The target is the DUF6922 domain-containing protein from Candidatus Roizmanbacteria.

Target sequence: MPNSLPLGFQKYFWDTDLKIINPKKNAVYVVERLLEWGDAKTIHWLENAYGRTYLKKIIIKTRRLSPKSANFYAHFYLINPKRILCLQKGFPQKQRTIWNRWVN

Starting minibinder sequence: SLDDLTITRSPEGDGVRVWVEDKKGNTILALIKYDEEKKTLKAVVKDGPGNGYFVEYAAPSPITKEAVLRIVREVLQ

Structure prediction before any mutation:
């Protein structure tokens, strides 16, 4: 477990000084923010720092992922979408909960 | 150029996880699965910020090196 976030991640934490974020103590906050806004390198960093099992647990239980992000991670990590809180029928959202922008 | 790519593959469930990096630092994560019933390759792809996306195309054979390269080529364009 790293003791601090990479300095290049400051852009994802527009509301907080990166120096005061502890990846261990604030793990849920860090994971939720980076899953929603990060790129492929960021996701790779998350997997190395927390492990895929922990990331899946957060994806399942989180209340803070957009429907599009939650649906993507369901497919990316092979999680049954019925287990993901943000994708369940009746979860308080203003927009459609599942969207697949398929192009072929 | 596809010749300058570093490609790492590993099993994940019934699919293959792929990590691709080019010399410029552009990075792709993907999970690729073959659907035996439909005869298609399906990929879920994450590259830049924002949401990932899905690619599906007809593929008469299982996941091969060539099939992975086709997905990578489409994504990098």
């Amino acid at each position: 477990m790293p003791n601090s976030l990479p300095l290049g991640f400051q852009k994802y934490f527009w509301d907080t000084d990166l120096k005061i974020i502890n990846p261990k103590k604030n793990a849920v906050y860090v994971v939720e923010r980076l899953l929603e806004w990060g790129d492929a390198k960021t996701i790779h960093w998350l997997e190395n720092a927390y492990g895929r099992t922990y990331l899946k647990k957060i994806i399942i239980k989180t209340r803070r992922l957009s429907p599009k992000s939650a649906n993507f991670y369901a497919h990316f990590y092979l999680i049954n979408p019925k287990r993901i809180l943000c994708l369940q029928k009746g979860f308080p959202q203003k927009q459609r909960t599942i969207w697949n922008r398929w192009v072929n | 150029s596809l010749d300058d790519l570093t490609i790492t593959r590993s099993p994940e469930g019934d699919g293959v996880r792929v990590w691709v990096e080019d010399k410029k630092g552009n990075t792709i994560l993907a999970l690729i699965k073959y659907d035996e019933e439909k005869k298609t390759l399906k990929a879920v792809v994450k590259d830049g910020p924002g949401n990932g996306y899905f690619v599906e195309y007809a593929a008469p054979s299982p996941i091969t090196k060539e099939a992975v390269l086709r997905i990578v080529r489409e994504v990098l364009q």

Every structure and binding outcome described here was predicted by computation, and none was measured.

The binder bearing R17K/L29R was predicted to stick to the target far less well than the starting design, and no reliable pose emerged. Binder R17, in the second strand, had formed a salt bridge with target E47 and rested against target R52 and F76. Binder L29, in the third strand, had lain against target A40, I43, H44 and F76. Placing a charged arginine on that largely nonpolar patch was probably costly, although the two mutations were not tested apart. The starting design remained the parent sequence.

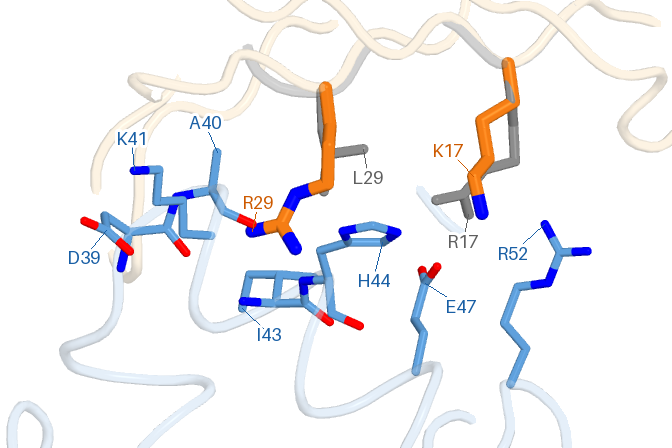
R17K/L29R laid onto the earlier pose near target A40, I43, H44, E47 and R52, with old side chains in gray, new ones in orange and target residues in blue. Throughout, dashed lines are the polar contacts of just the one model drawn; the description keeps to bonds found in a majority of the models.

For the D47E mutant, the predicted result was parity with the parent sequence, and the mutation was not kept. Binder D47, in the fourth strand, had made a backbone-to-backbone hydrogen bond with target A40, and glutamate made the same bond. Because this contact used the main chain, an extra methylene in the side chain presumably mattered little.

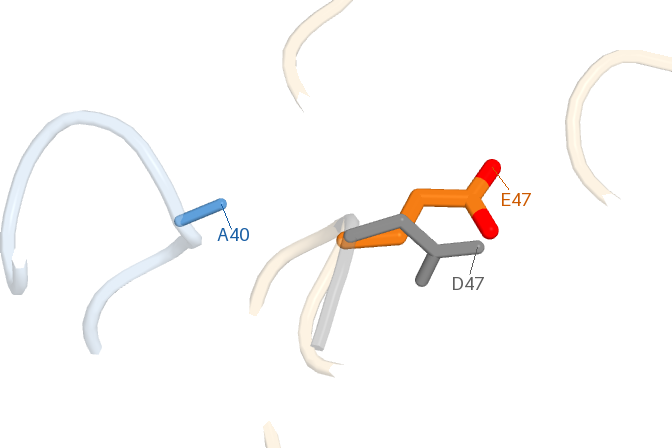
D47E beside target A40.

Under F54V, the predicted affinity moved downward, and the parent sequence stood. Binder F54, in the fifth strand, had packed against the rings of target H75 and W102. The valine mutant could not be placed with confidence, so there were no new contacts to compare. The short, branched valine may have fitted this site poorly, but the result did not establish that an aromatic ring was required.

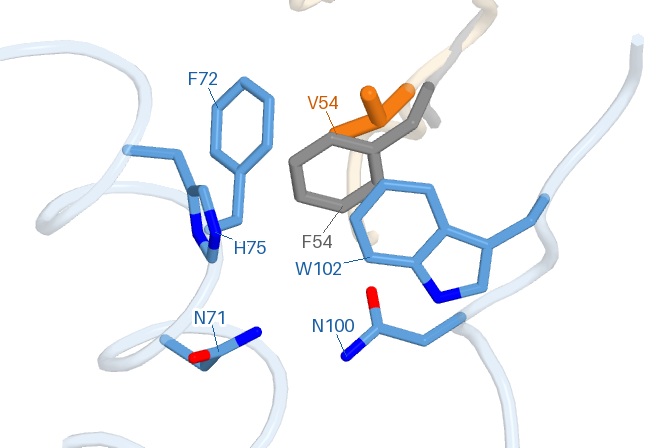
F54V near target F72, H75 and W102.

W19Y brought a predicted improvement and became the parent sequence. The tryptophan, in the binder's second strand, had touched target A40 and H44, whereas tyrosine touched only H44. Nearby, binder R17 gave up its salt bridge with target E47, hydrogen-bonded to the backbone of target F76 and packed against target Y77. The smaller ring may have preserved an aromatic contact with the histidine while allowing its neighbors to settle differently.

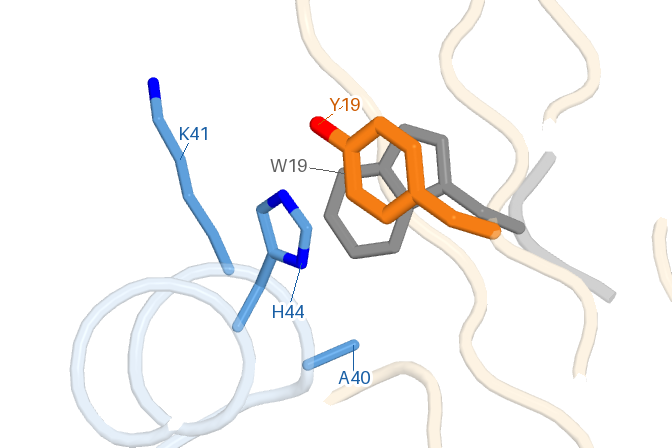
W19Y with target A40, K41 and H44.

In the L31R mutant, predicted recognition of the target was poorer, and the mutation was dropped. Binder L31, in the third strand, had packed against target L78. Arginine kept that contact, added packing on target F76 and hydrogen-bonded to its backbone. However, binder R17 lost its own bond to that backbone and its contact with target Y77, returning to target E47, while binder N51 lost a hydrogen bond to target S69. A positive charge beside leucine and phenylalanine was plausibly a poor exchange for a nonpolar side chain, even with a new hydrogen bond.

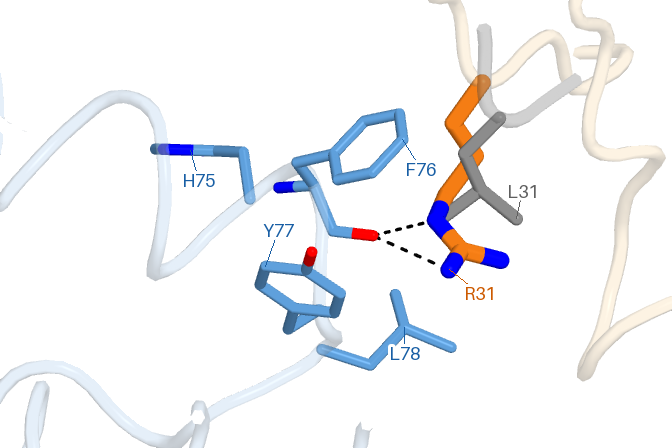
L31R beside target H75, F76, Y77 and L78.

When V45K/F54L was made in the binder, predicted binding went down sharply, and the parent sequence was retained. Binder V45, in the fourth strand, had only grazed target F72, and binder F54 had rested on target H75. The mutant gave no dependable pose. Valine favors strand structure, so its replacement could have disturbed the binder's sheet, but that possibility could not be separated from the change at position 54.

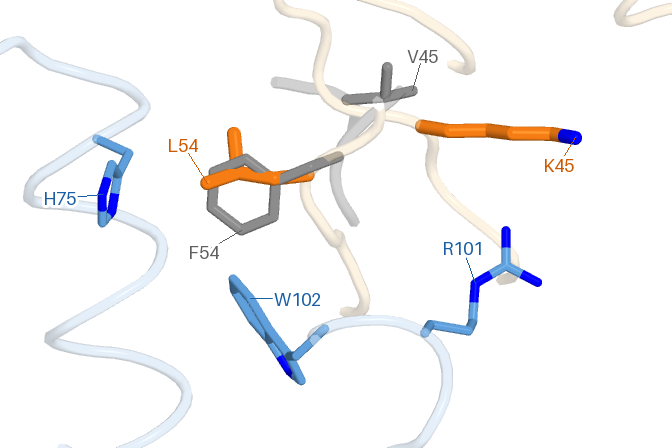
V45K/F54L laid onto the earlier pose near target H75, R101 and W102.

The binder bearing G52M was predicted to hold the target better than the parent sequence did, and the mutation was carried forward. Glycine, in the binder's fifth strand, had scarcely reached target F72. Methionine packed against target K68, S69 and F72, all on one helix. Its flexible, nonpolar chain probably covered surface that glycine had left unused. Elsewhere, binder Y19 gained contact with target A40 and K41, binder K46 lost contact with A40, and binder R17 again traded its F76 backbone bond and Y77 contact for the salt bridge with target E47.

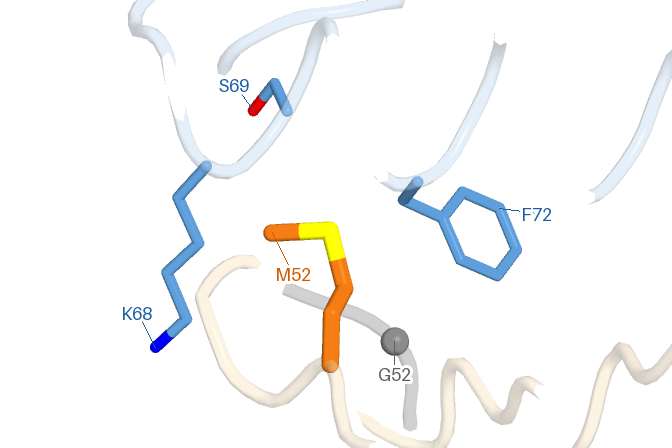
G52M against target K68, S69 and F72.

Modelled binding of the T8D/K46L mutant was about level with the parent sequence, which stayed in place. Binder T8, in the first strand, had made no consistent contact, and aspartate only brushed target H44. Binder K46, in the fourth strand, had hydrogen-bonded to the backbone of target G38 and packed against target D39, I43 and F72. Leucine lost the bond but kept the packing and added target A40. Among other adjustments, binder M52 exchanged target K68 for Y73. Nonpolar packing may have made up for the lost polar contact, suggesting that a charge at position 46 was dispensable in this setting.

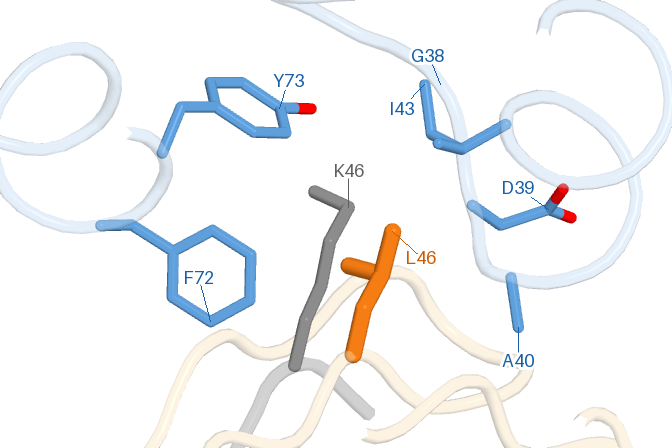
K46L among target G38, D39, A40, I43, F72 and Y73.

Under E21R/P49I, the predicted affinity hardly moved, and neither mutation was adopted. Binder E21, in the second strand, had formed a salt bridge with target K41, while arginine found no regular partner. Binder P49, in a loop, had packed on target D39, which isoleucine touched only lightly. Binder G50 lost its backbone bond to target K68, but binder K46 and D47 regained contacts with target A40. Either these gains offset the losses or the salt bridge had contributed little, as is common for ion pairs exposed to water.

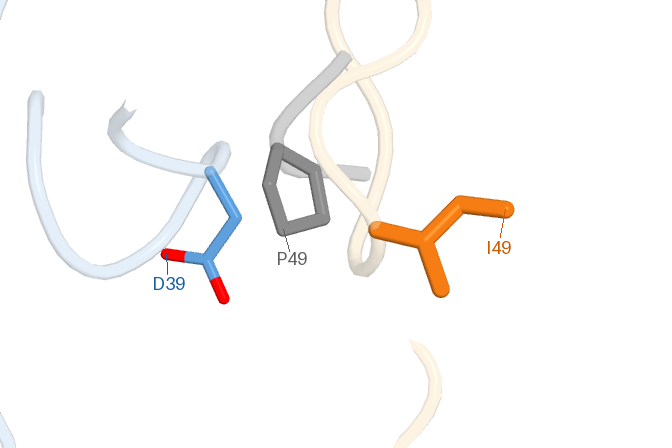
P49I near target D39, with the old binder laid onto the new pose.

F54A produced no appreciable predicted change, and the parent sequence was left as it was. The phenylalanine had packed on target H75, whereas alanine lay against target W102, and binder M52 gained contact with target W99. The large ring was therefore apparently dispensable in this background. Simple loss of bulk was an unlikely explanation for the earlier valine result, although side-chain shape or the mutations acquired since then might have accounted for the difference.

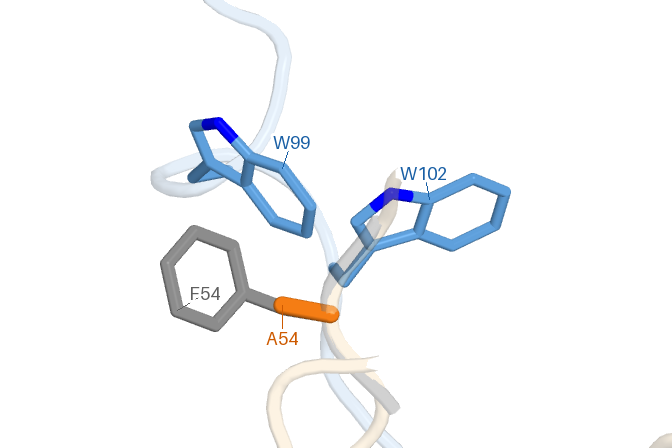
F54A near target W99 and W102, with the old binder laid onto the new pose.

In the E12W mutant, predicted recognition was far poorer, and the mutation was discarded. Binder E12, in the first strand, had formed salt bridges with target R52 and K56 and had also packed against target Y77 and L78. No trustworthy pose was obtained with tryptophan. The mutation removed a negative charge beside basic residues and introduced a bulky ring, and either effect could have undermined this part of the interface.

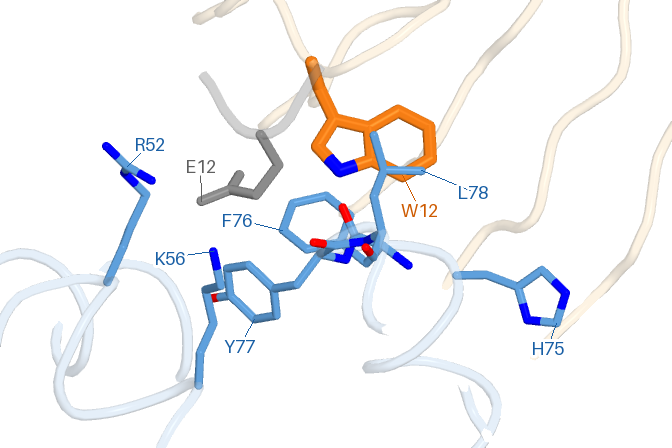
E12W laid onto the earlier pose near target R52, K56, Y77 and L78.

With L31K/K33R in the binder's third strand, predicted binding fell steeply, so the parent sequence was kept. Binder L31 had packed against target F76 and L78, but lysine retained only F76. Binder K33 had just reached L78, and arginine made no lasting contact. The salt bridge from binder E12 to target K56 also disappeared. Although the paired mutations could not be assessed individually, the result agreed with L31R in suggesting that this nonpolar patch preferred leucine to a positive side chain.

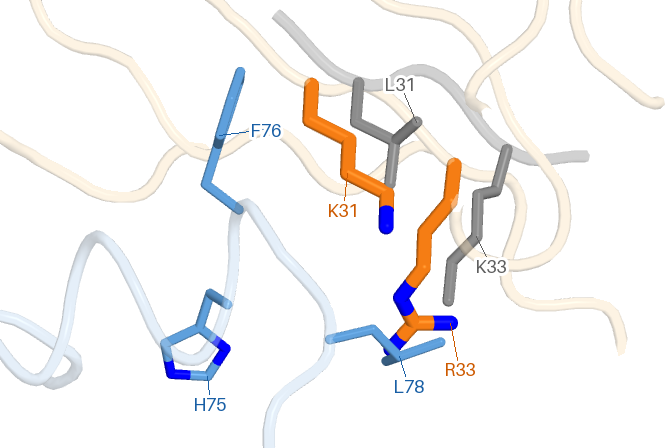
L31K/K33R near target H75, F76 and L78.

The binder bearing Y19M was predicted to bind much more weakly than the parent sequence and was set aside. Binder Y19 had packed against target A40, K41 and H44, while methionine reached only H44. Binder E12 also lost its salt bridge to target K56, and binder F54 left target H75. Since tyrosine had earlier improved the prediction while touching only H44, the narrower contact was probably not the whole explanation. A flat, rigid ring seemed to suit this helix surface better than a flexible chain.

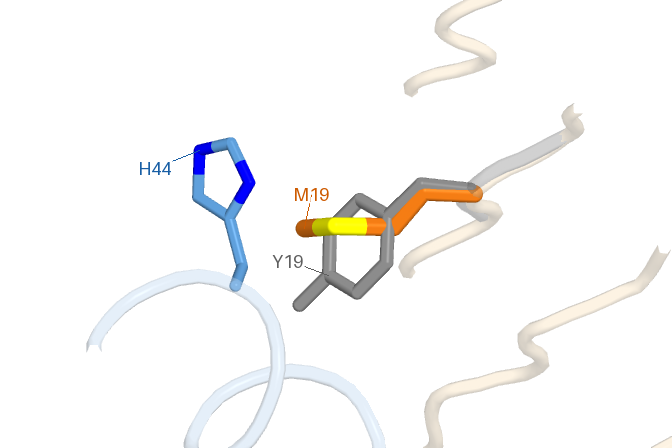
Y19M beside target H44, with the old binder laid onto the new pose.

For the I28V/F54Q mutant, the predicted result was a gain, and it became the parent sequence. Binder position 28, in the third strand, only skimmed target A40 with either side chain. At binder position 54, packing on target H75 gave way to faint contacts with target I98, W99, N100 and R101. The pose shifted as well. Binder Y19 left target A40 to pack against and hydrogen-bond with target E47, and binder R17 moved from E47 to the backbone of target F76. Binder E12 lost its salt bridge with target R52. The benefit may have come from this rearrangement, but neither mutation could be credited alone.

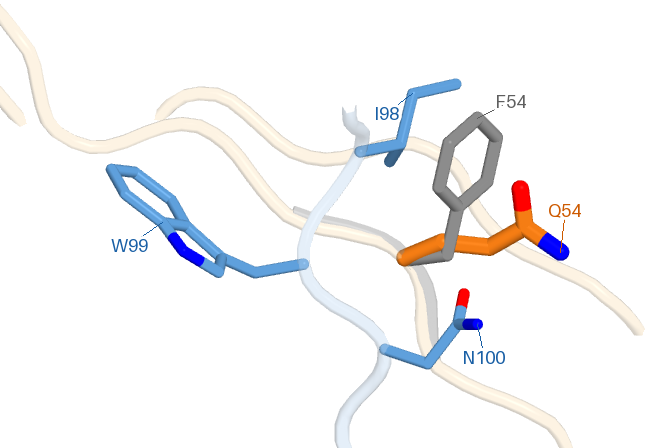
F54Q near target I98, W99 and N100, with the old binder laid onto the new pose.

Under T27D/V45Q, the predicted affinity dropped a long way, and the parent sequence was unchanged. Binder T27, in the third strand, had packed against target D39 and A40 and hydrogen-bonded to the A40 backbone, while binder V45 had been marginally in touch with target F72. The mutant had no well-defined pose. Aspartate at position 27 could have been repelled by target D39, and both mutations removed residues that favor strands. Their separate effects remained unknown.

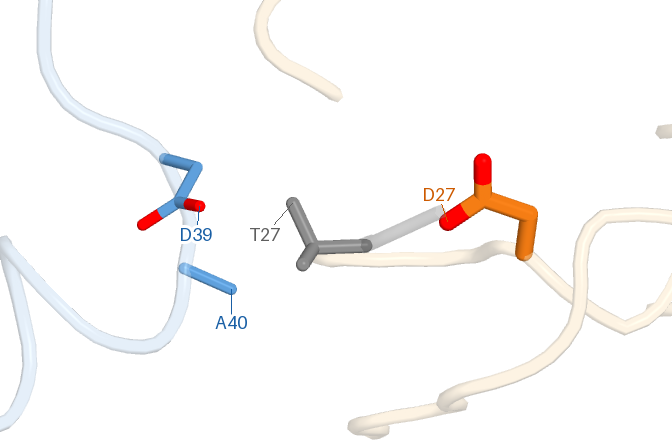
T27D laid onto the earlier pose beside target D39 and A40.

A30L was a predicted regression from the parent sequence and was not retained. Alanine and leucine alike, in the binder's third strand, made only slight contact with target F76, yet the pose moved. Binder Y19 lost its packing and hydrogen bond with target E47, and binder R17 lost its bond to the F76 backbone. Salt bridges returned between binder E12 and target R52 and between binder R17 and target E47. The larger side chain may have acted indirectly, by altering packing within the binder.

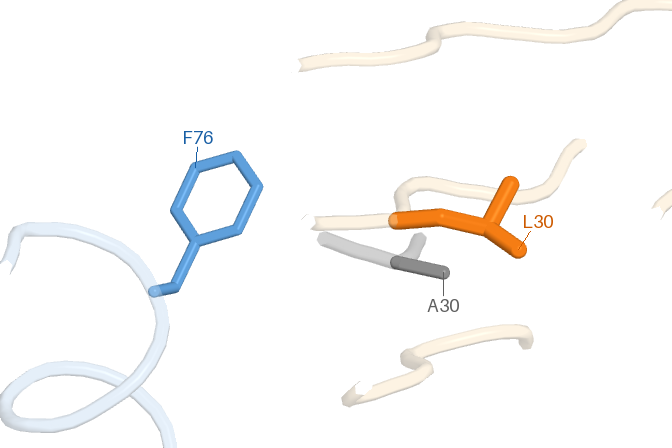
A30L near target F76.

In the R73E mutant, predicted recognition was poorer, and the parent sequence stood. Position 73 lay in the binder's helix, where neither residue made a persistent contact with the target. The pose nevertheless shifted, and binder Y19 lost its hydrogen bonds to target E47 and R52 while the same salt bridges from binder E12 and R17 reappeared. Contacts at the mutated site did not explain the loss.

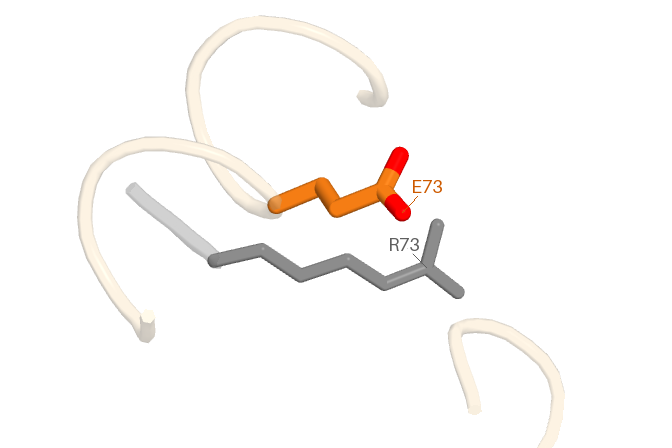
R73E, with no target residue close enough to be drawn.

When E74V was made, predicted binding went down, and the mutation was rejected. This neighboring position in the binder's helix also lacked a steady target contact before and after. Again the pose shifted, binder Y19 parted from target E47, and binder R17 left the target F76 backbone as the older salt bridges returned. How the mutation caused this was unclear, but the recurring pattern suggested that the arrangement around Y19 was both favorable and easily disturbed.

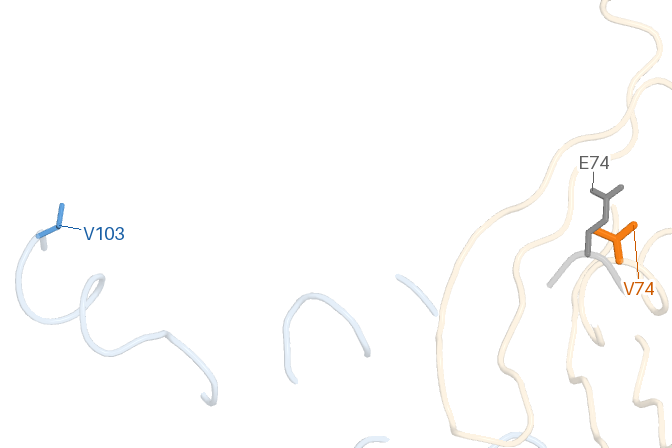
E74V with target V103.

The best design overall carried W19Y/I28V/G52M/F54Q. It was predicted to bind far better than the starting design, and its interface was modelled with confidence.

Final sequence: SLDDLTITRSPEGDGVRVYVEDKKGNTVLALIKYDEEKKTLKAVVKDGPGNMYQVEYAAPSPITKEAVLRIVREVLQ

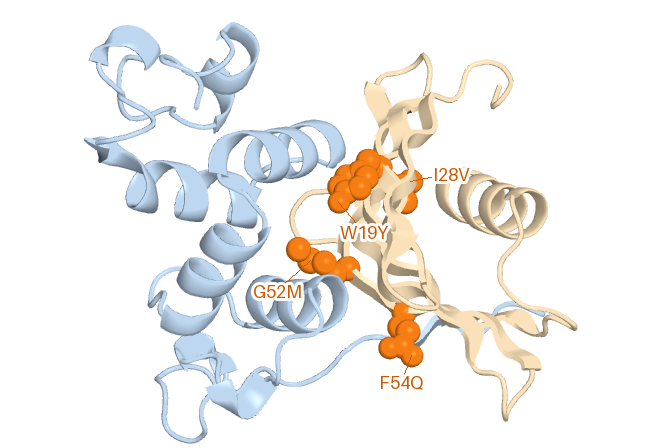
The final complex, with the target in pale blue, the binder in pale orange and the side chains that differ from the start as orange spheres.

The predictions favored a binder sheet that laid nonpolar side chains across the target's helices. Binder L29 covered target A40, I43, F72 and F76, L31 covered F76 and L78, and V44 met F72 and H75. Methionine at binder position 52 extended this surface to target K68 and S69. Tyrosine was the preferred residue among those tried at binder position 19, with its ring against target H44 and F76 and hydrogen bonds to target E47 and R52. Around this core, binder R17, T27 and K46 bonded to the target backbone, although leucine was tolerated at 46. Binder position 54 did not need an aromatic ring: alanine was tolerated and glutamine accompanied a gain, while valine fared worse.

The predictions argued against positive charge at binder position 31, methionine at 19 and tryptophan in place of E12. Evidence against charge at 27 and 29, or against replacing V45, was less direct because it came from paired mutations. Added salt bridges were no guarantee of better predicted binding, and even mutations with little or no target contact, at binder positions 30, 73 and 74, could unsettle the favored pose.